# Designing a minibinder for an actinomycete META domain protein

Our target is a META domain protein from Actinomycetes.

Target sequence: MSIRGLAVSALMVSALLLPGCSSATSPVDDWGVDEPGQPQLTLSEDGRLSGTDGCNRLMGSWEEAGDSIQLSGIASTLMACEGVDTWLSGAQSLKVDGDTLHVFDAGGRELGTLRRH

Starting binder: NDEEEAEFALEFMRDLAKEMKDKKKRKKLEKLIDKMEDLDPEAVNIIASGTFNFSGKTPEEWEAKKNKYGDEKVKKEIEKLADELADILENQ

Predicted structure:
Amino acid sequence: MSIRGLAVSALMVSALLLPGCSSATSPVDDWGVDEPGQPQLTLSEDGRLSGTDGCNRLMGSWEEAGDSIQLSGIASTLMACEGVDTWLSGAQSLKVDGDTLHVFDAGGRELGTLRRH
Amino acid sequence: NDEEEAEFALEFMRDLAKEMKDKKKRKKLEKLIDKMEDLDPEAVNIIASGTFNFSGKTPEEWEAKKNKYGDEKVKKEIEKLADELADILENQ
């Protein structure tokens, strides 16, 4: 005598664990404001970066490494600007926190932040 | 080596030109880049070194390279091009 008709219908597990919106956490964006004397970075999908520390143009590369973003191959102009706080020029790594980009020096000290635009 | 540094410096200058809002200065920079592409890589690097940081060399090392790079006539031409580059990028 075989038992038949065991219907298992445990259908629905929405094991739906999507990460948050990728664009809201993505490093690829414009950061800061495009205003004279103000720091600004653009991180591009191809791993390039460009921007300004408020005084000099910056260009280089970025790469994700775990929870951080490492900067490399940075070239810059060599201008002197009185009265401009050029803190962004010391950047070596970044961390994205929603609409805030945290900027760190080589020793891991936070230099400042930029807002997503 | 000089060739790799010159390629990087010229690439940086072309990327700067793309971002320049002053169309007259952008065209001047593009013309200067075209001229520099025809120069020896060492000359390119010496010209760019006064306006950009793009290598590991110190200002003293660049000055030494410039002092060895040919005769007085050649040095004056390099200085003229370096001054032109700096003038174009002033206040950019």

Every structure and binding change here is computed, with nothing measured in the laboratory.

## L16M and F52H

We begin with binder residues L16, in helix 1, which touches the target's R57 and T77, and F52, in a loop, which touches T77. Of the parent sequence and the L16M/F52H variant, the predicted better binder is the parent, by far. The variant cannot be placed reliably. Histidine's polarity may suit T77's methyl group poorly, but either substitution could be responsible.

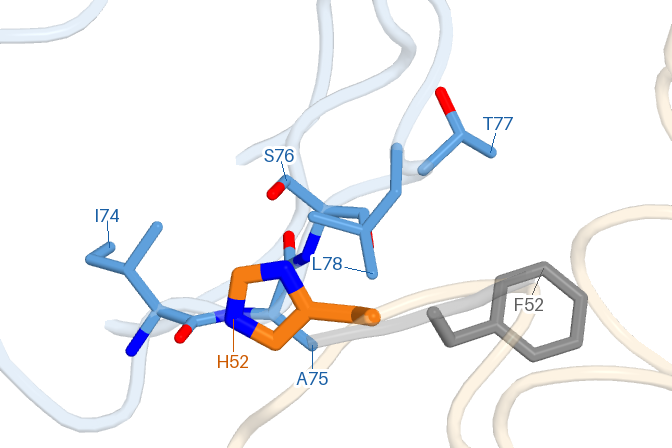
F52H overlaid on the parent's pose near target I74 through L78, with the old side chain gray, the new one orange and the target blue. Dashes in these pictures mark polar contacts in a single prediction; only those that persist from model to model count as bonds in the text.

## L16E and F52P

Swap in L16E and F52P at those same positions beside target T77, and the binder ends up much weaker in the prediction. No dependable binding mode emerges. Glutamate could in principle pair with target R57, but it gives up leucine's nonpolar surface, while proline constrains the loop.

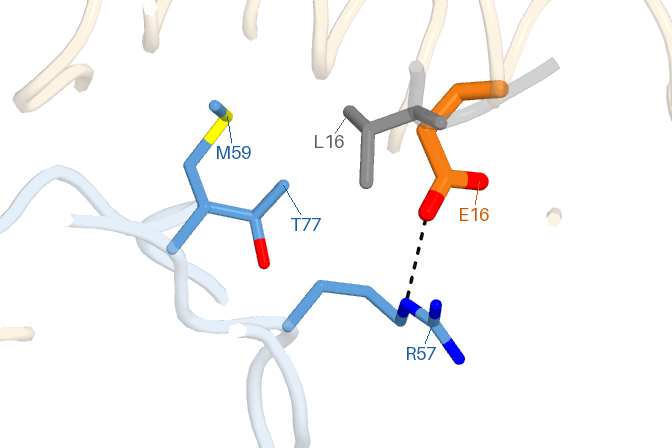
L16E with target R57, M59 and T77.

## L16E and F52L

Now L16E is paired with leucine in place of F52's ring against target T77. According to the prediction, the binder becomes far worse at holding the target. Its placement is again uncertain. Keeping position 52 hydrophobic is apparently not enough, at least alongside glutamate at 16.

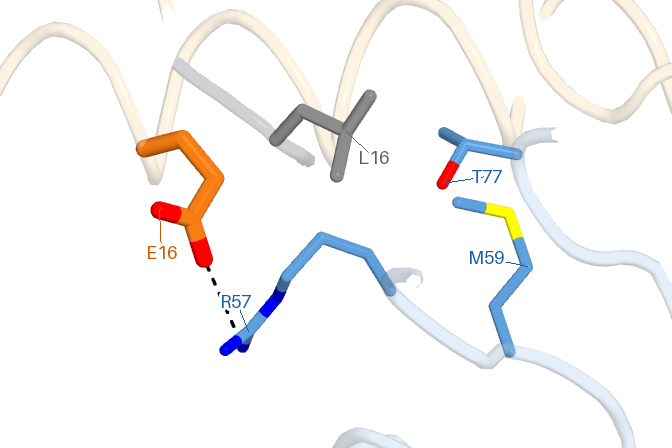
L16E beside target R57, M59 and T77.

## D15P and F52V

Binder D15, in helix 1, forms a salt bridge with target R48 and touches M59; F52 rests on T77. The D15P/F52V variant behaves as a severely compromised binder in the model. It finds no convincing position. Proline probably disturbs the helix, and valine may be too short to replace the ring.

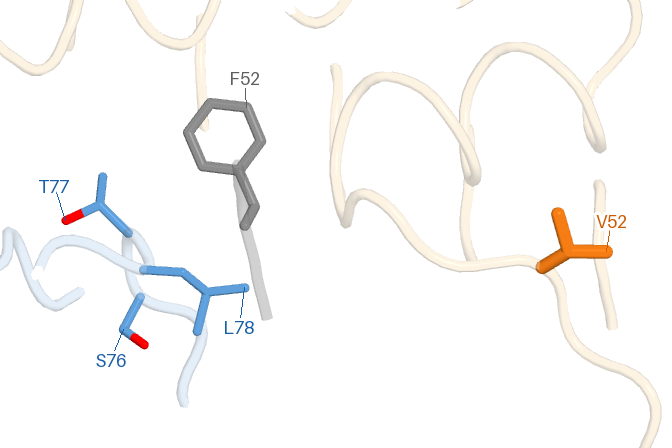
F52V overlaid on the parent's pose, with target S76, T77 and L78.

## D15E and N53H

This step lengthens D15, the partner of target R48, and replaces the binder's N53, which touches L78 and makes a backbone hydrogen bond with S76. Between parent and variant, the better predicted binder is the variant, and it becomes our parent sequence.

E15 keeps M59 but loses the salt bridge, and H53 retains asparagine's contacts. Elsewhere, binder F8 gains target R48, F52 gains S76, and S55 makes a backbone bond with I74, while T51 loses its backbone bond with L78. The loop may be settling differently, though we cannot credit either substitution alone.

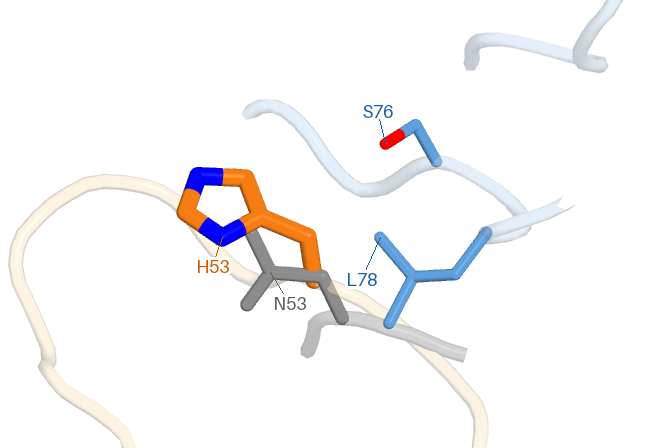
N53H with target S76 and L78.

## E15F and V74N

Binder E15 touches target M59, whereas V74, in helix 5, has no lasting target contact. With E15F and V74N swapped in, we get a stronger predicted binder, and both substitutions are carried forward.

F15 spreads across target S50, R57 and M59, and binder F12 picks up L58. An aromatic ring plausibly suits this strand surface, covering methionine and arginine's hydrocarbon stem. N74 still makes no regular contact, although an indirect contribution remains possible.

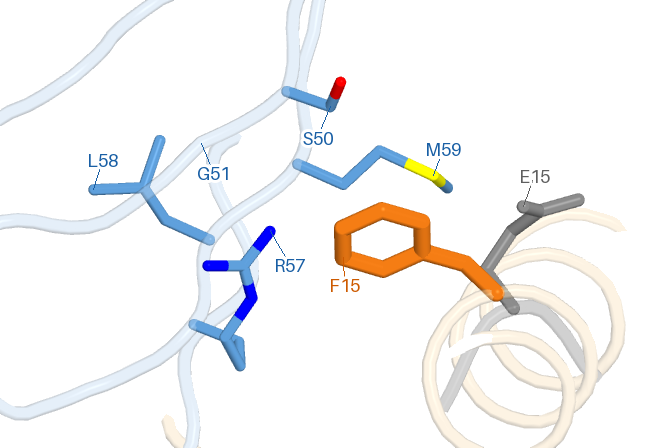
E15F with target S50, G51, R57, L58 and M59.

## F8H and F54W

In helix 1, binder F8 lies against target R48, M59, G60, G73 and A75; in the loop, F54 touches A75. The prediction says F8H with F54W leaves the binder much less able to hold the target.

H8 hydrogen bonds to the G73 backbone but sheds the ring's packing, while W54 still touches A75. Binder F12 loses L58, and S55 loses its packing and a hydrogen bond with I74. The new polar contact seems poor compensation, and tryptophan's bulk may also shift the loop.

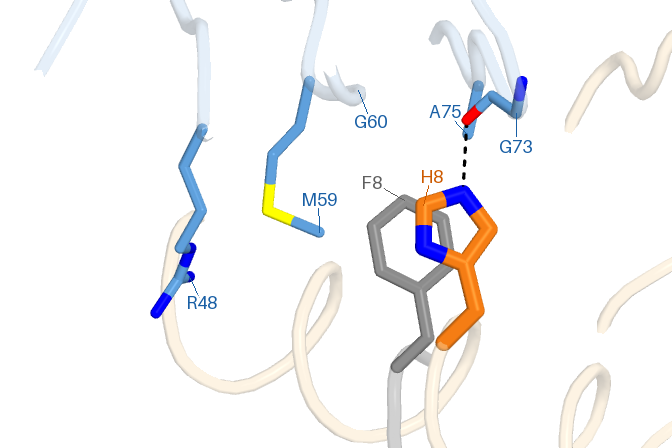
F8H with target R48, M59, G60, G73 and A75.

## F15L and F52Q

Binder F15 covers target S50, R57 and M59, and F52 now touches both S76 and T77. Variant F15L/F52Q is modelled as a badly compromised binder. We have no trustworthy complex to inspect, but removing a ring from both helix and loop probably costs too much packing.

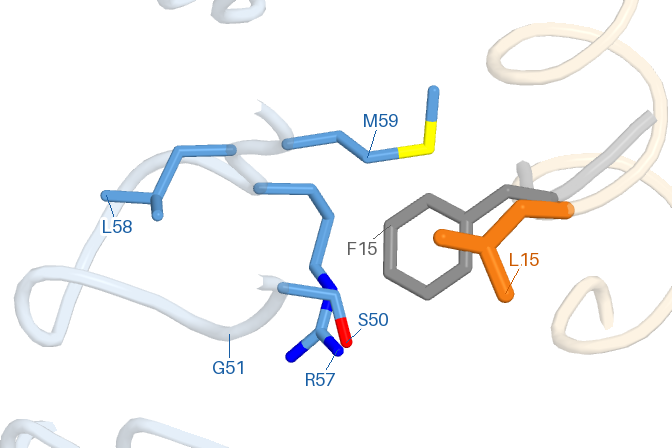
F15L overlaid on the parent's pose, with target S50, G51, R57, L58 and M59.

## F12Q and E19V

Back in helix 1, binder F12 bridges target R57 through M59 and A75 through T77, while E19 forms a salt bridge with R57. Set the F12Q/E19V variant against the parent sequence, and the parent is predicted to bind far better. The variant's position is unresolved. It likely suffers from a polar amide at the center of the interface, the missing charge, or both.

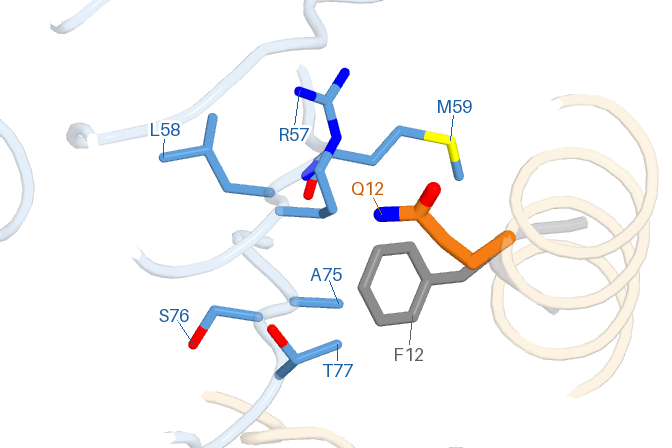
F12Q overlaid on the parent's pose, with target R57 through M59 and A75 through T77.

## E11P and F15L

Binder E11, also in helix 1, pairs with target R48 and touches M59, while F15 spans S50, R57 and M59. Put in E11P and F15L, and the expected result is a much weaker binder.

P11 only grazes M59, L15 keeps M59 alone, and binder F8 loses R48, M59 and A75. Proline removes the salt bridge and may distort the helix; leucine appears to lack the ring's reach.

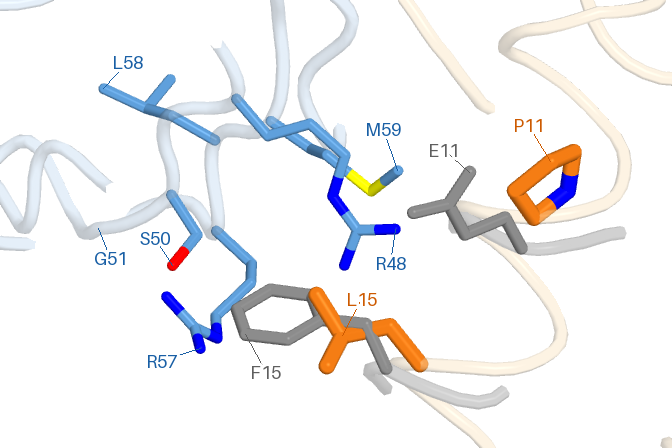
F15L and E11P with target R48, S50, G51, R57, L58 and M59.

## E11N and H53L

Here we change E11, target R48's partner, together with binder H53, which touches L78 and bonds to the S76 backbone. By the prediction, E11N with H53L makes the binder far worse at holding the target.

L53 preserves histidine's contacts, but N11 loses the salt bridge and scarcely reaches M59. Binder F8 also loses R48, and F12 loses L58. Both replacements of E11 point toward the value of a long, acidic side chain, though neither is tested alone.

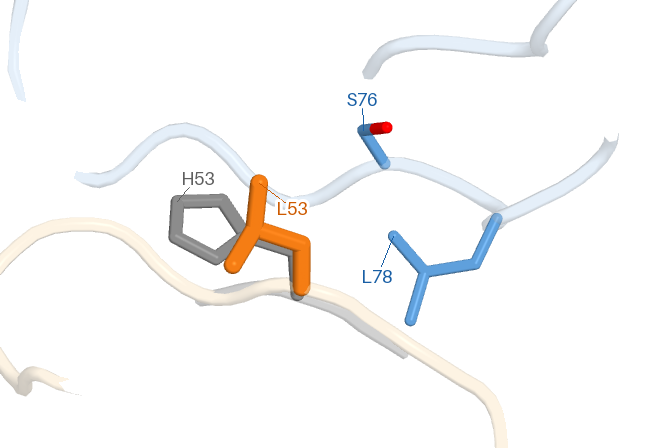
H53L with target S76 and L78.

## F12Y and F15I

These neighboring binder rings share target R57 and M59, with F12 also reaching A75 through T77. The F12Y/F15I variant behaves, in the calculation, as a greatly impaired binder. It cannot be positioned with confidence. Tyrosine's hydroxyl may be hard to bury, and isoleucine offers no flat face.

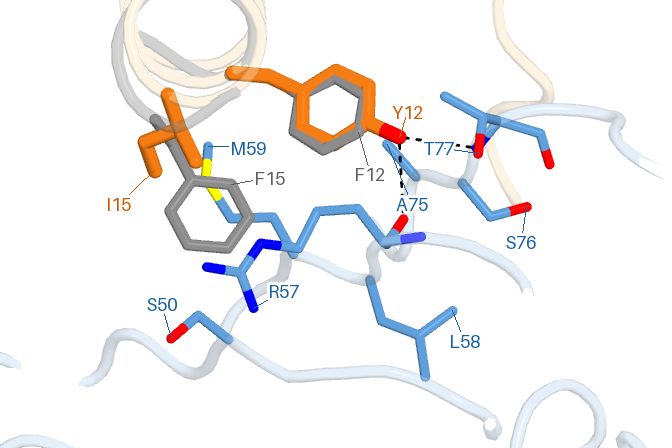
F12Y and F15I with target S50, R57 through M59 and A75 through T77.

## F52E and H53L

In the binder's loop, F52 sits against target S76 and T77, and H53 against S76 and L78. Comparing F52E/H53L with the parent sequence, the prediction strongly favors the parent. No reliable arrangement appears. Since L53 keeps its contacts in the earlier pairing, a charge replacing F52's ring is the likelier culprit.

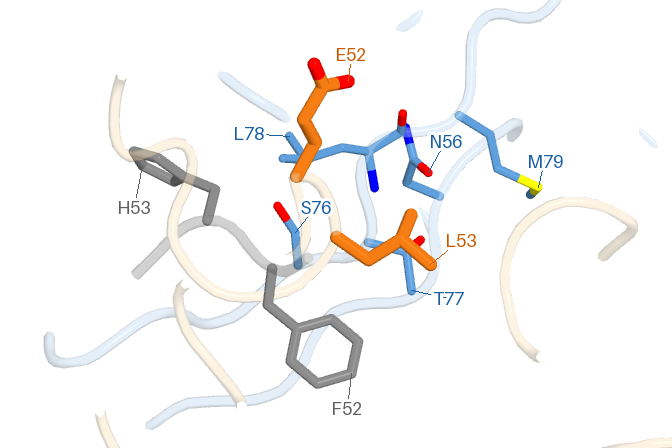
H53L and F52E overlaid on the parent's pose, with target N56 and S76 through M79.

## T51N and S55E

Binder T51, in helix 3, only brushes target L78. S55, in the loop, touches I74 and hydrogen bonds to its backbone. Swap in T51N and S55E, and the binder ends up stronger in the model, giving us a new parent sequence.

N51 remains marginal. E55 keeps the I74 contacts and adds hydrogen bonds to the target's G73 backbone and Q92, although binder F8 loses G73 and H53 loses L78. Glutamate's longer reach toward hydrogen bond donors is a plausible explanation, but the substitutions are not separated.

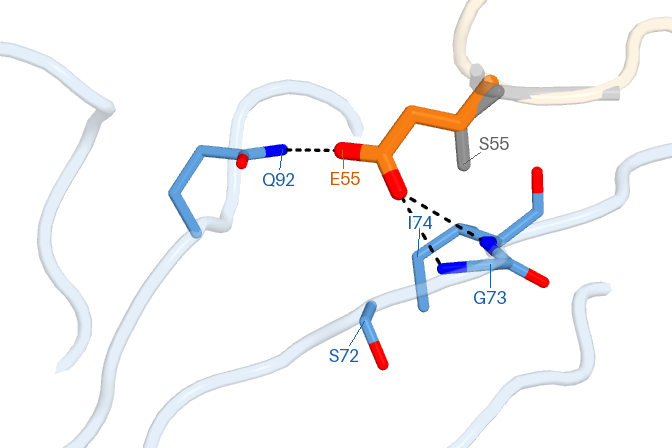
S55E with target S72, G73, I74 and Q92.

## F12S and F52L

Binder F12 and F52 both touch target S76 and T77, with F12 extending to R57 through M59. According to the prediction, F12S with F52L greatly weakens the binder's hold. The complex is too uncertain to read, but serine probably leaves a gap where the central ring sits.

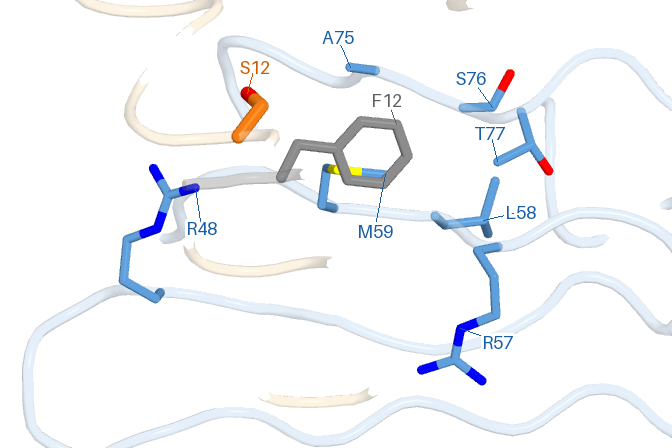
F12S with target R48, R57 through M59 and A75 through T77.

## F12W and L16F

This step enlarges binder F12 and L16, which share target R57 and T77. The F12W/L16F variant comes out as a heavily compromised binder in the model.

F16 keeps leucine's contacts, but W12 retains only M59. Binder F8 loses R48 and G60, and E11 loses its packing against M59. The extra bulk probably prevents the helix from seating closely.

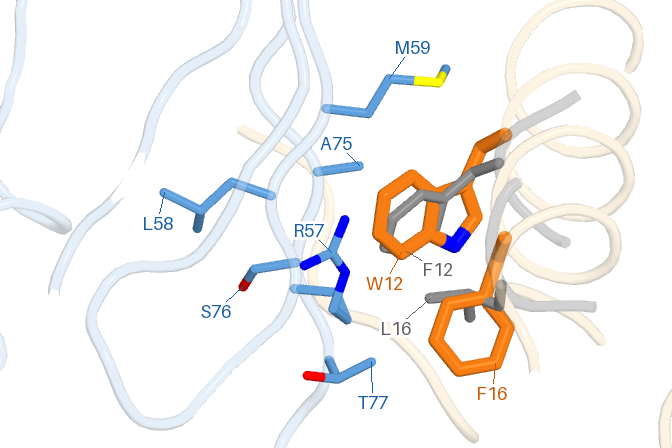
F12W and L16F with target R57 through M59 and A75 through T77.

## The best design and what the target wants

The best design carries D15F, T51N, N53H, S55E and V74N. It is predicted to bind far better than the start, with a confidently modelled interface.

Final binder: NDEEEAEFALEFMRFLAKEMKDKKKRKKLEKLIDKMEDLDPEAVNIIASGNFHFEGKTPEEWEAKKNKYGDEKNKKEIEKLADELADILENQ

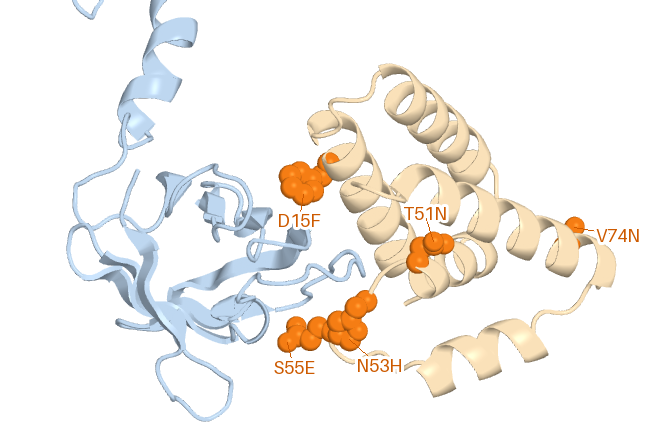
The final complex, with the target pale blue, the binder pale orange and side chains that differ from the start as orange spheres.

Remembering that substitutions always come in pairs here, the predictions favor phenylalanines at binder positions 8, 12 and 15, surrounding target M59. Beside them, they favor a long acid at 11 for R48 and leucine at 16 against R57 and T77, with E19 also touching R57.

In the binder's loop, they favor phenylalanines at 52 and 54 against target A75 through T77, histidine at 53 with its backbone bond to S76, and glutamate at 55 reaching G73, I74 and Q92. They argue against proline in helix 1, polar or smaller replacements for the rings, and extra bulk at 12.